The surface this nanobody covers lies on a zinc-binding dehydrogenase from Actinomycetes. It is a largely nonpolar patch formed by a helix, neighbouring strands and a loop, with charged side chains around its rim. All structures and binding effects described here come from computer prediction, and none from experiment.

Target sequence: GQRVLIHAGTGGVGMAAVQLARHLGLEVFATASKGKWDTLRAMGFDDDHISDSRSLEFEDKFRAATGGRGFDVVLDSLAGEFVDASLRLVAPGGVFLEMGKTDIRDPGVIAQQYPGVRYRAFDLFEGCSGHGDCGG

Starting nanobody: QVQLQESGGGLVQSGGSLRLSCAASRNIPRLFAMGWYRQAPGNQRELVASILGVEFTRYVDSVKGRFTISRDIAENTVYLQMNSLNPEDTAVYYCKGFRLTDSDYYEYWGKGTQVTVSS

A model of the two together, with the target as the first chain:
Amino acid sequence: GQRVLIHAGTGGVGMAAVQLARHLGLEVFATASKGKWDTLRAMGFDDDHISDSRSLEFEDKFRAATGGRGFDVVLDSLAGEFVDASLRLVAPGGVFLEMGKTDIRDPGVIAQQYPGVRYRAFDLFEGCSGHGDCGG
Amino acid sequence: QVQLQESGGGLVQSGGSLRLSCAASRNIPRLFAMGWYRQAPGNQRELVASILGVEFTRYVDSVKGRFTISRDIAENTVYLQMNSLNPEDTAVYYCKGFRLTDSDYYEYWGKGTQVTVSS
């Protein structure tokens, strides 16, 4: 099956995304701060599918855990070098969904730096981000 | 109040095509993911196809190559193009939407639309 990496998997959005990804039949890997790993374990993650959201260790750990293949989808909310580490984990033809607002990259630059990665920024409040309709 | 509304179902001959549509009410913010499910009489509801974000699509094996899921983000609408239909595709087809926020997770179901494929 296909694999997804979800950063900050114990936040409200992260927990919802984990449930959604499992509902859709994806194998889910998550990062969280170490103090929240027991929450991920309670959600059914084994230790091979958990890494620290505050270090770059997830790149090497998850590359090994996926047999070098990486992820079909990455749901990102991090910034800086964490974005680049996450982009390197996207499998060929895979999708990088940027849900954070602090480090949105230029898709043309990403396409050159990471051939085969489909980079897409996704505003969770897109009904309020200039399209004319906000809910409610 | 109905928040997702399917359309495009009906009766079609084997080998034929149908296109299902599912629109969210205008007051619903953009959905993070949408999908199509189906339920034949006596069976459990099963996932048929899903789309995460704008372009990550998945299909159950029995429909790969025949069905295509797509969405119009601006209209908060999802489509299912169904080609090469066979009688085993006969079912009620349901739309499902998923909204993510910074703190909340919401699910929305449509009412379903009947698809009947005659031999």
């Amino acid at each position: 099956g296909q694999r997804v990496l979800i950063h900050a998997g114990t936040g409200g959005v992260g927990m919802a995304a984990v449930q959604l990804a499992r509902h859709l039949g994806l194998e889910v890997f998550a990062t969280a701060s170490k103090g929240k790993w027991d929450t991920l374990r309670a959600m059914g993650f084994d230790d091979d599918h958990i890494s620290d959201s505050r270090s770059l260790e997830f790149e090497d750990k998850f590359r090994a855990a996926t047999g070098g293949r990486g992820f079909d989808v990455v749901l990102d909310s991090l910034a800086g070098e964490f974005v680049d580490a996450s982009l390197r984990l996207v499998a060929p033809g895979g999708v990088f969904l940027e849900m954070g607002k602090t480090d949105i990259r230029d898709p043309g630059v990403i396409a050159q730096q990471y051939p085969g990665v489909r980079y897409r920024a996704f505003d969770l409040f897109e009904g309020c981000s200039g399209h004319g309709d906000c809910g409610g | 109040q109905v928040q997702l509304q399917e359309s495009g179902g009906g009766l079609v001959q084997s080998g034929g095509s149908l296109r299902l549509s599912c629109a969210a009410s205008r007051n619903i913010p953009r959905l993070f993911a949408m999908g199509w499910y189906r339920q034949a009489p006596g069976n459990q509801r099963e996932l048929v196809a899903s789309i995460l974000g704008v372009e990550f699509t998945r299909y159950v094996d029995s429909v790969k190559g025949r069905f295509t899921i797509s969405r119009d983000i601006a209209e908060n609408t999802v489509y299912l193009q169904m080609n090469s239909l066979n009688p085993e595709d006969t079912a009620v087809y349901y739309c499902k939407g998923f909204r993510l926020t910074d703190s909340d997770y919401y699910e929305y179901w449509g009412k379903g639309t009947q698809v009947t494929v005659s031999s």

Residues are numbered sequentially along each chain, without an antibody numbering scheme. Each round substitutes nanobody residues in the template, the best design so far, and only a variant that outranks the template is carried forward.

## Round 1: positions 33, 102 and 103

Ala33 to Pro in CDR1 accompanies Asp102 to Tyr and Ser103 to Ile in CDR3. Ala33 grazes the target's Leu20, while the other two lie lightly against its Gly12. The variant ranks far worse, and no reliable pose emerges. Proline may distort CDR1, or the bulkier pair may crowd the helix.

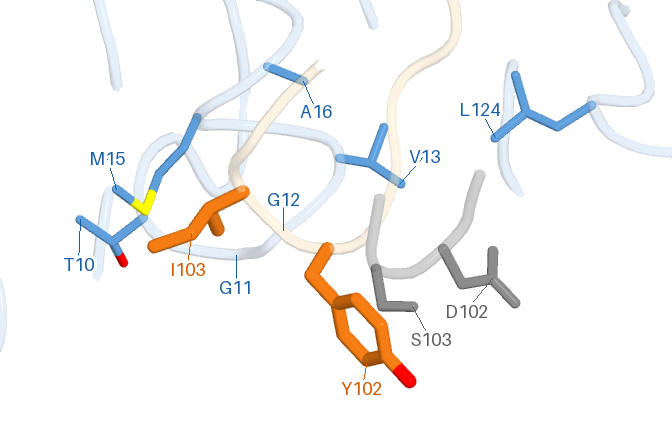
Asp102 to Tyr and Ser103 to Ile, overlaid on the earlier pose near target Gly12 and Val13, with old side chains gray, new ones orange and target residues blue. Here and below, any dashes link polar atoms that lie close in one sampled model; some don't hold up in repeat predictions, and the text doesn't count them.

## Round 2: position 33

Ala33 to Ser adds a hydroxyl to the small residue that grazes the target's Leu20. The modelled interface improves, and this becomes the template. Ser33 only brushes target Leu24. Framework Ile73 gains packing on target Phe122, while the binder's Arg58 loses a hydrogen bond to target Gln2, so the benefit may come from a subtle reseating.

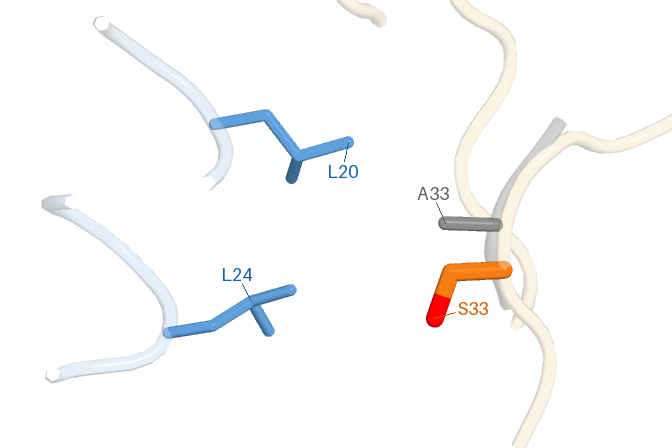
Ala33 to Ser, with target Leu20 and Leu24.

## Round 3: positions 53, 58 and 102

Gly53 to Arg and Arg58 to Lys in CDR2 join Asp102 to Glu. Gly53 skims the target's Leu97 and Phe122, Arg58 hydrogen-bonds to its Leu24 backbone, and Asp102 grazes its Gly12 and Val13. The substitutions are predicted to weaken binding greatly, leaving no trustworthy pose. Arginine may not fit where glycine sat, though any of the three could be responsible.

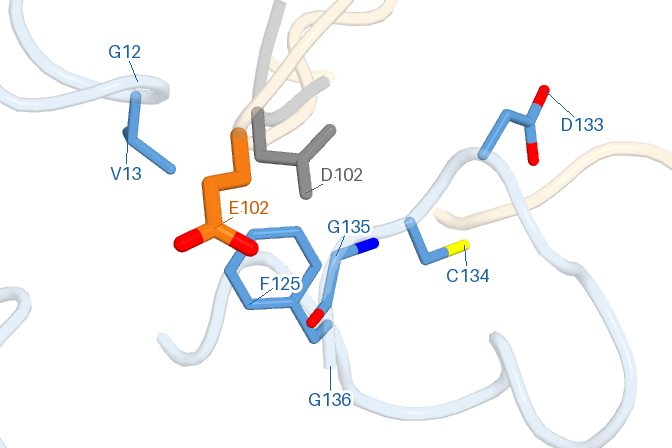
Asp102 to Glu, overlaid on the earlier pose near target Gly12 and Val13.

## Round 4: positions 53 and 104

Gly53 to Asp comes with Asp104 to Leu, whose original side chain just reaches the target's Ala16 and Gln19. The modelled interaction gets much weaker, and the nanobody's placement becomes uncertain. A carboxylate beside the target's nonpolar Leu97 and Phe122 would shed water with little compensation, but Leu104 may share the blame.

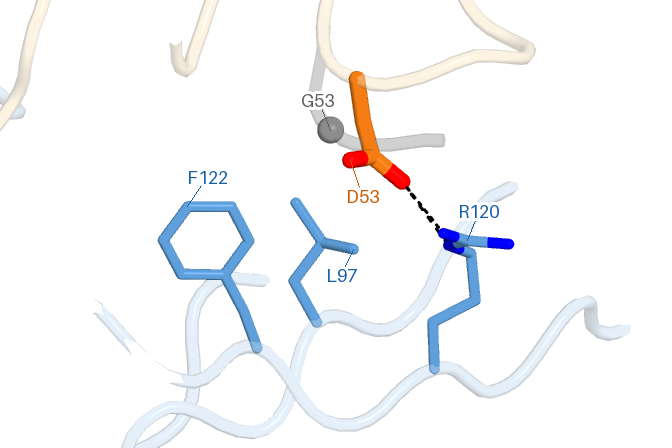
Gly53 to Asp, with target Leu97, Arg120 and Phe122.

## Round 5: positions 27 and 99

Asn27 to Asp in CDR1 is paired with Arg99 to Asn in CDR3. Neither original residue touches the target consistently. The variant ranks far worse. It adopts a different pose, with Asn99 grazing target Leu24. Direct contacts do not explain this; loop shape or the more negative charge may matter.

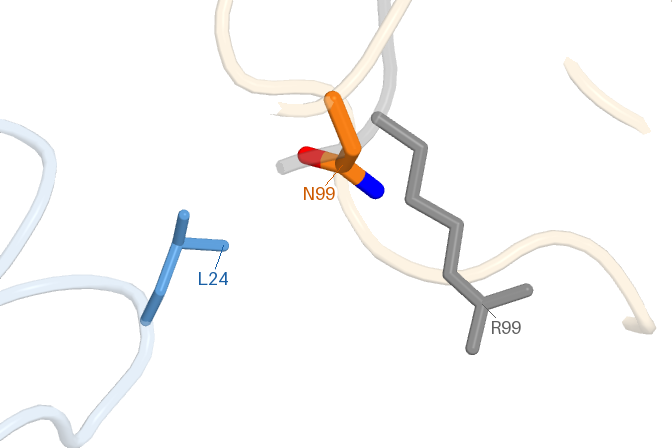
Arg99 to Asn near target Leu24, with the old binder overlaid on the new pose.

## Round 6: positions 102 and 104

Asp102 to Ser and Asp104 to Gly remove carboxylates that lie lightly against the target's helix, near Gly12 and Ala16 respectively. Together they are predicted to strengthen binding, and both are kept. Ser102 packs on target Gly12, and the binder's Leu100 gains contact with target Val13. Smaller, uncharged residues probably let CDR3 settle closer to this nonpolar stretch.

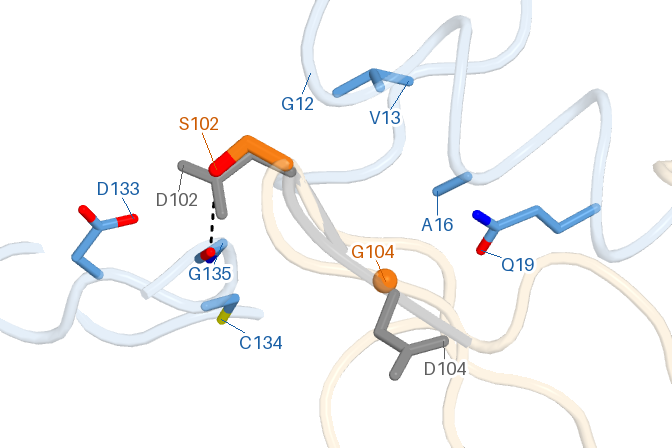
Asp102 to Ser and Asp104 to Gly, with target Gly12, Val13, Ala16 and Gln19.

## Round 7: positions 102 and 105

Ser102 to Asn changes the residue against the target's Gly12, and Tyr105 to Leu replaces a CDR3 ring lying on its Gln19, Leu20 and His23. The modelled interaction gets stronger, giving a new template. Asn102 hydrogen-bonds to the backbone of target Gly135, and Leu105 covers target Ala16, Gln19 and Leu20. Either the new bond or the nonpolar fit could account for the gain.

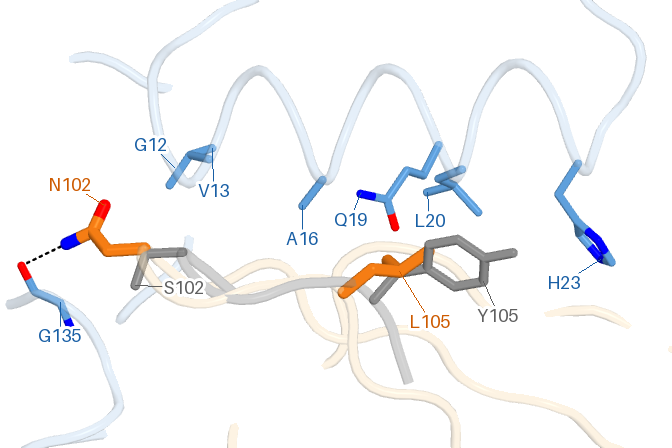
Ser102 to Asn and Tyr105 to Leu, with target Ala16, Leu20, His23 and Gly135.

## Round 8: positions 32 and 52

Phe32 to Leu in CDR1 is combined with Leu52 to Gln in CDR2. Phe32 sits among the target's Leu20, Leu75, Leu97, Met99, Phe122 and Leu124, and Leu52 rests on its Leu24. The modelled interface deteriorates sharply, with no dependable pose. Both changes plausibly cost hydrophobic packing, one through lost bulk and the other through added polarity.

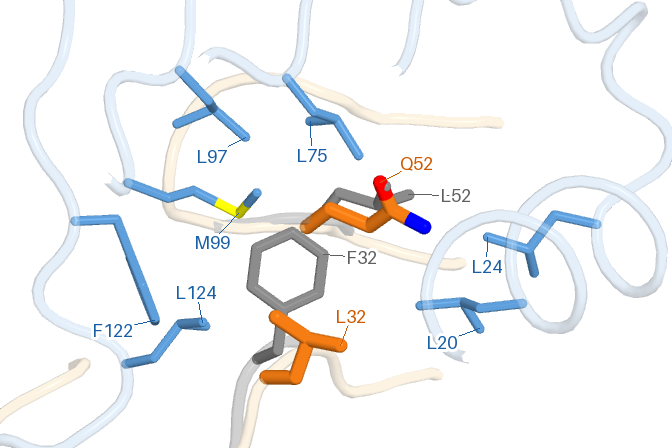
Phe32 to Leu and Leu52 to Gln, overlaid on the earlier pose near target Leu20, Leu24 and Phe122.

## Round 9: positions 31 and 98

Leu31 to Ile alters a CDR1 residue skimming the target's Phe122, and Phe98 to Leu shrinks a CDR3 residue lying on its Leu20 and His23. The pair ranks far worse. Ile31 still skims Phe122, but Leu98 no longer reaches His23, and the binder's Phe32 loses target Leu75. The ring may be needed to span the helix, although its effect is not isolated.

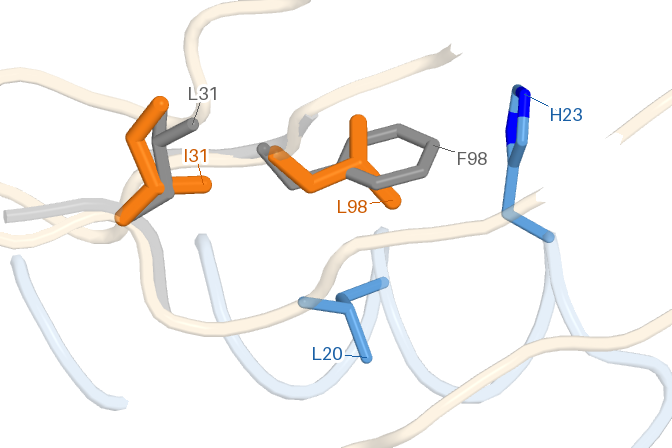
Phe98 to Leu and Leu31 to Ile, with target Leu20 and His23.

## Round 10: position 105

Leu105 to Glu puts a charge on the residue covering the target's Ala16, Gln19 and Leu20. This is predicted to weaken binding severely, and no convincing pose remains. That stretch of helix offers no positive partner, so burying a carboxylate there is probably costly.

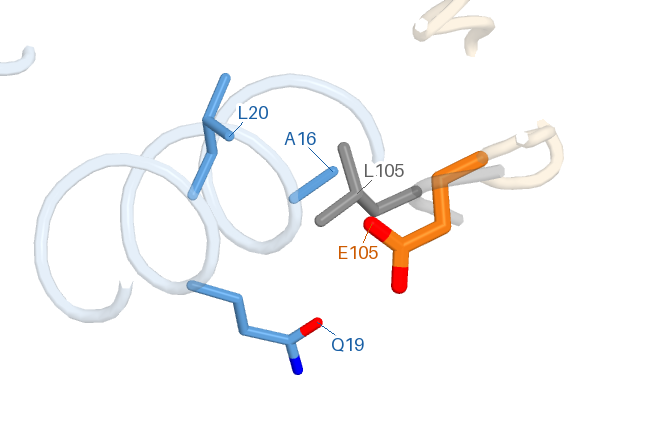
Leu105 to Glu, with target Ala16, Gln19 and Leu20.

## Round 11: positions 55, 102 and 105

Glu55 to Asp shortens the CDR2 acid that forms salt bridges with the target's Arg118 and Arg120. Alongside it, Asn102 to Pro replaces the partner of target Gly135, and Leu105 to Tyr restores the ring beside target Leu20. The modelled interface improves, and all three enter the template.

Asp55 keeps the salt bridges and adds a backbone hydrogen bond with Arg118. Pro102 packs on target Gly12, Val13, Phe125 and Asp133, while Tyr105 regains target His23. The binder's Arg99 and Thr101 form hydrogen bonds to target Gly132 and Asp133 respectively. Proline may hold CDR3 in a shape that engages the target's tail, but credit belongs to the combination.

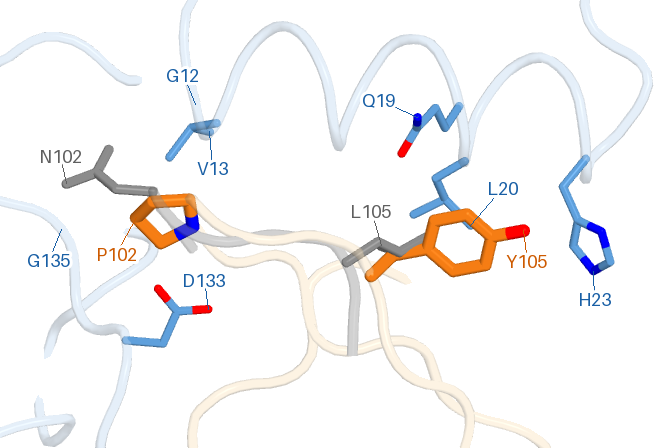
Asn102 to Pro and Leu105 to Tyr, with target Gly12, Val13, His23 and Asp133.

## Round 12: positions 99 and 102

Arg99 to Gln changes the residue bonded to the target's Gly132 backbone, and Pro102 to His the one nestled between its helix and tail. The modelled interaction gets weaker. Gln99 makes no lasting contact, and His102 retains only target Val13 and Phe125. The binder's Thr101 and Ser103 lose hydrogen bonds to target Asp133, suggesting a looser hold on the tail.

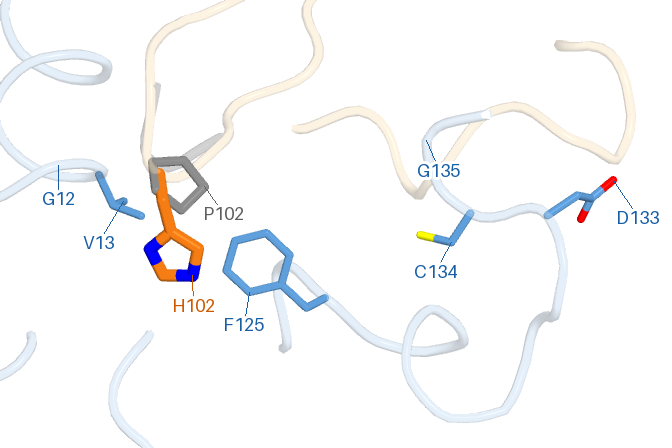
Pro102 to His, with target Val13, Phe125 and Asp133.

## Round 13: position 99

Arg99 to Phe swaps the hydrogen-bond donor to the target's Gly132 backbone for an aromatic ring. The variant ranks far worse. Phe99 finds no stable contact, the pose shifts, and the binder's Pro29 loses target His131. A long, positive donor seems to suit the exposed carbonyls and acidic residue of the tail.

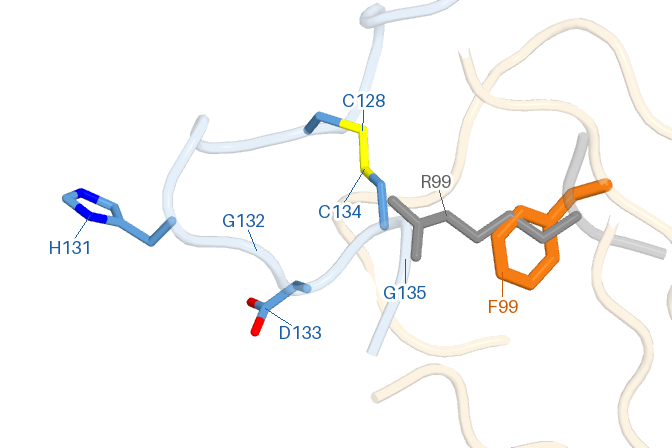
Arg99 to Phe, with target His131, Gly132 and Asp133.

## Round 14: positions 32 and 55

Phe32 to Ile changes the occupant of the target's hydrophobic pocket, while Asp55 to Glu lengthens the partner of its Arg118 and Arg120. The modelled interface deteriorates markedly. Glu55 keeps the salt bridges but lacks the backbone hydrogen bond, and Ile32 reaches only target Phe122 and Leu124. Since glutamate served in earlier templates, the underfilled pocket is the likelier cause.

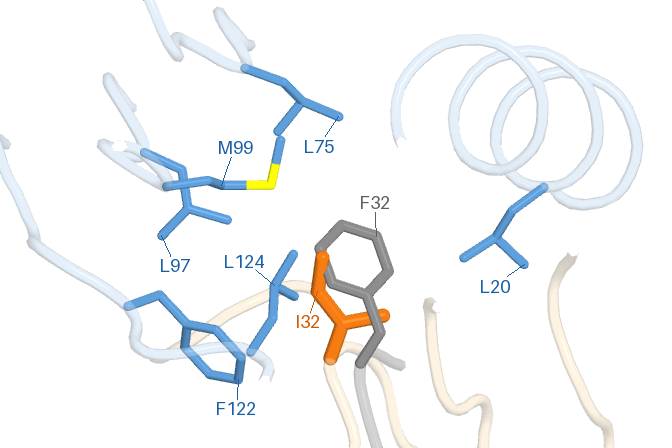
Phe32 to Ile, with target Leu20, Leu75, Leu97, Met99, Phe122 and Leu124.

## Round 15: positions 32 and 103

Phe32 to Leu, in the same pocket, accompanies Ser103 to Asn, at a residue hydrogen-bonded to the target's Asp133. The pair is predicted to weaken binding. Leu32 holds target Leu20, Phe122 and Leu124 but misses Leu75, Leu97 and Met99, and Asn103 only grazes Asp133. Shallower packing and lost hydrogen bonds may both contribute.

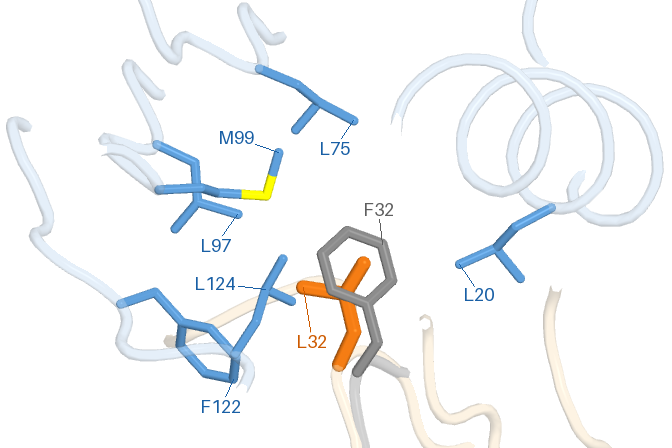
Phe32 to Leu, with target Leu20, Leu75, Met99 and Phe122.

## Round 16: positions 54 and 101

Val54 to Leu enlarges a CDR2 residue packed on the target's Arg120, and Thr101 to Ser trims one bonded to its Asp133. The modelled interaction gets much weaker. Leu54 hardly meets Arg120. Ser101 keeps its hydrogen bond, yet the binder's Arg99, Pro102 and Ser103 lose contacts with the tail. Both original residues are beta-branched and may help set their loops' shapes.

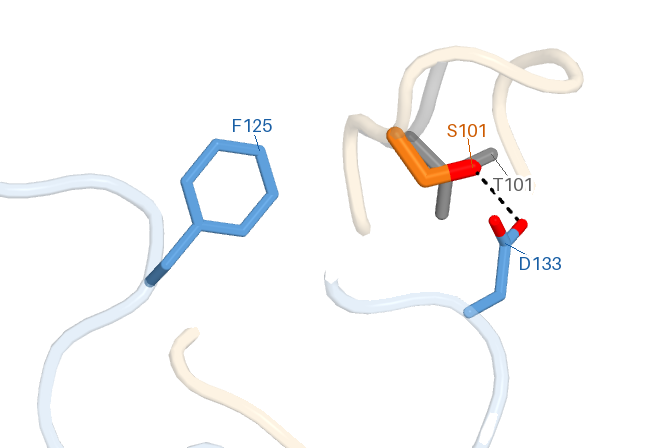
Thr101 to Ser, with target Phe125 and Asp133.

## Round 17: position 33

Ser33 to Pro alters a residue that only brushes the target's Leu24. The variant ranks far worse and has no credible pose. Alanine and serine are both accommodated here, so proline's constrained backbone and missing amide hydrogen probably disturb the segment carrying the binder's Phe32.

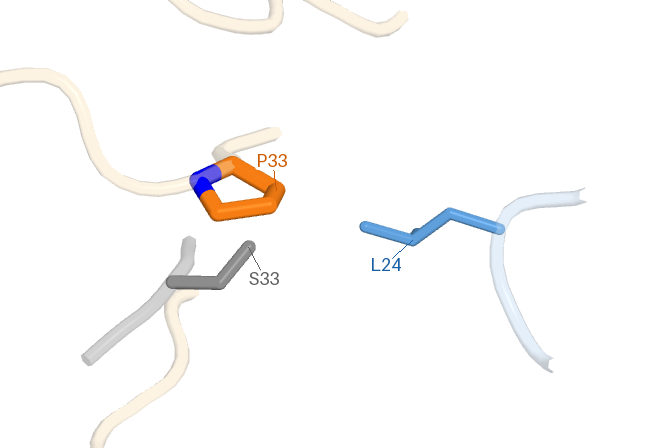
Ser33 to Pro, with target Leu24.

## Round 18: positions 53 and 98

Gly53 to Asn adds a side chain near the target's Leu97 and Phe122, and Phe98 to Leu replaces the ring on its Leu20, His23 and Leu24. Binding is predicted to weaken substantially. Leu98 keeps those partners and Asn53 packs on Leu97, but the binder's Phe32 loses target Leu124 and its Val54 loses target Arg120. The added bulk may displace neighbouring contacts, though the two effects cannot be separated.

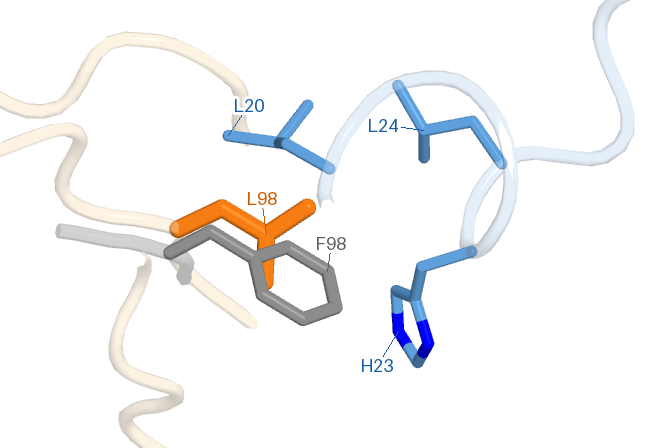
Phe98 to Leu, with target Leu20, His23 and Leu24.

## What the target asks of a binder

The best design is the template from round 11, which ranks far better than the start and has a confidently predicted interface. Its net substitutions are Ala33 to Ser, Glu55 to Asp, Asp102 to Pro and Asp104 to Gly.

Final nanobody: QVQLQESGGGLVQSGGSLRLSCAASRNIPRLFSMGWYRQAPGNQRELVASILGVDFTRYVDSVKGRFTISRDIAENTVYLQMNSLNPEDTAVYYCKGFRLTPSGYYEYWGKGTQVTVSS

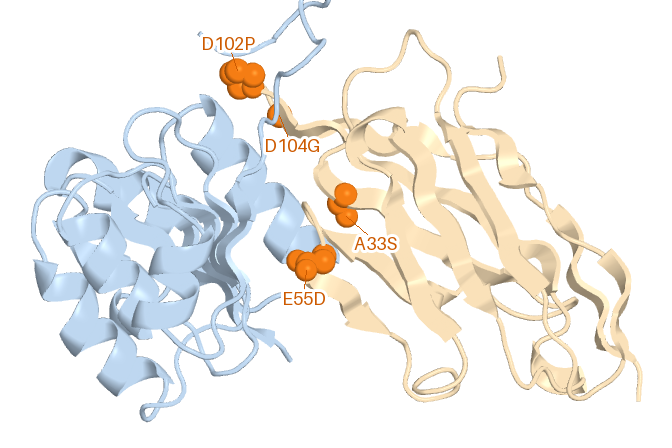
The final complex, with the target pale blue, the binder pale orange and side chains that differ from the start as orange spheres.

The predictions favor a hydrophobic centre, with the binder's Phe32 filling the pocket between target Leu20 and Phe122, and its Phe98, Leu100 and Tyr105 covering the helix. Leucine also serves at 105. The binder's Phe56, never varied, packs on target Leu26, Val73 and Val95.

At the rim, they favor complementary polar groups: an acid at binder position 55 for target Arg118 and Arg120, and the binder's Arg99, Thr101 and Ser103 for target Gly132 and Asp133. Compact, uncharged residues suit binder positions 33, 102 and 104.

The clearest things to avoid, each tested alone, are proline at 33, phenylalanine at 99 and glutamate at 105. Smaller side chains at 32 or 98, and anything larger than glycine at 53, also rank worse wherever they are tried, although always alongside other substitutions.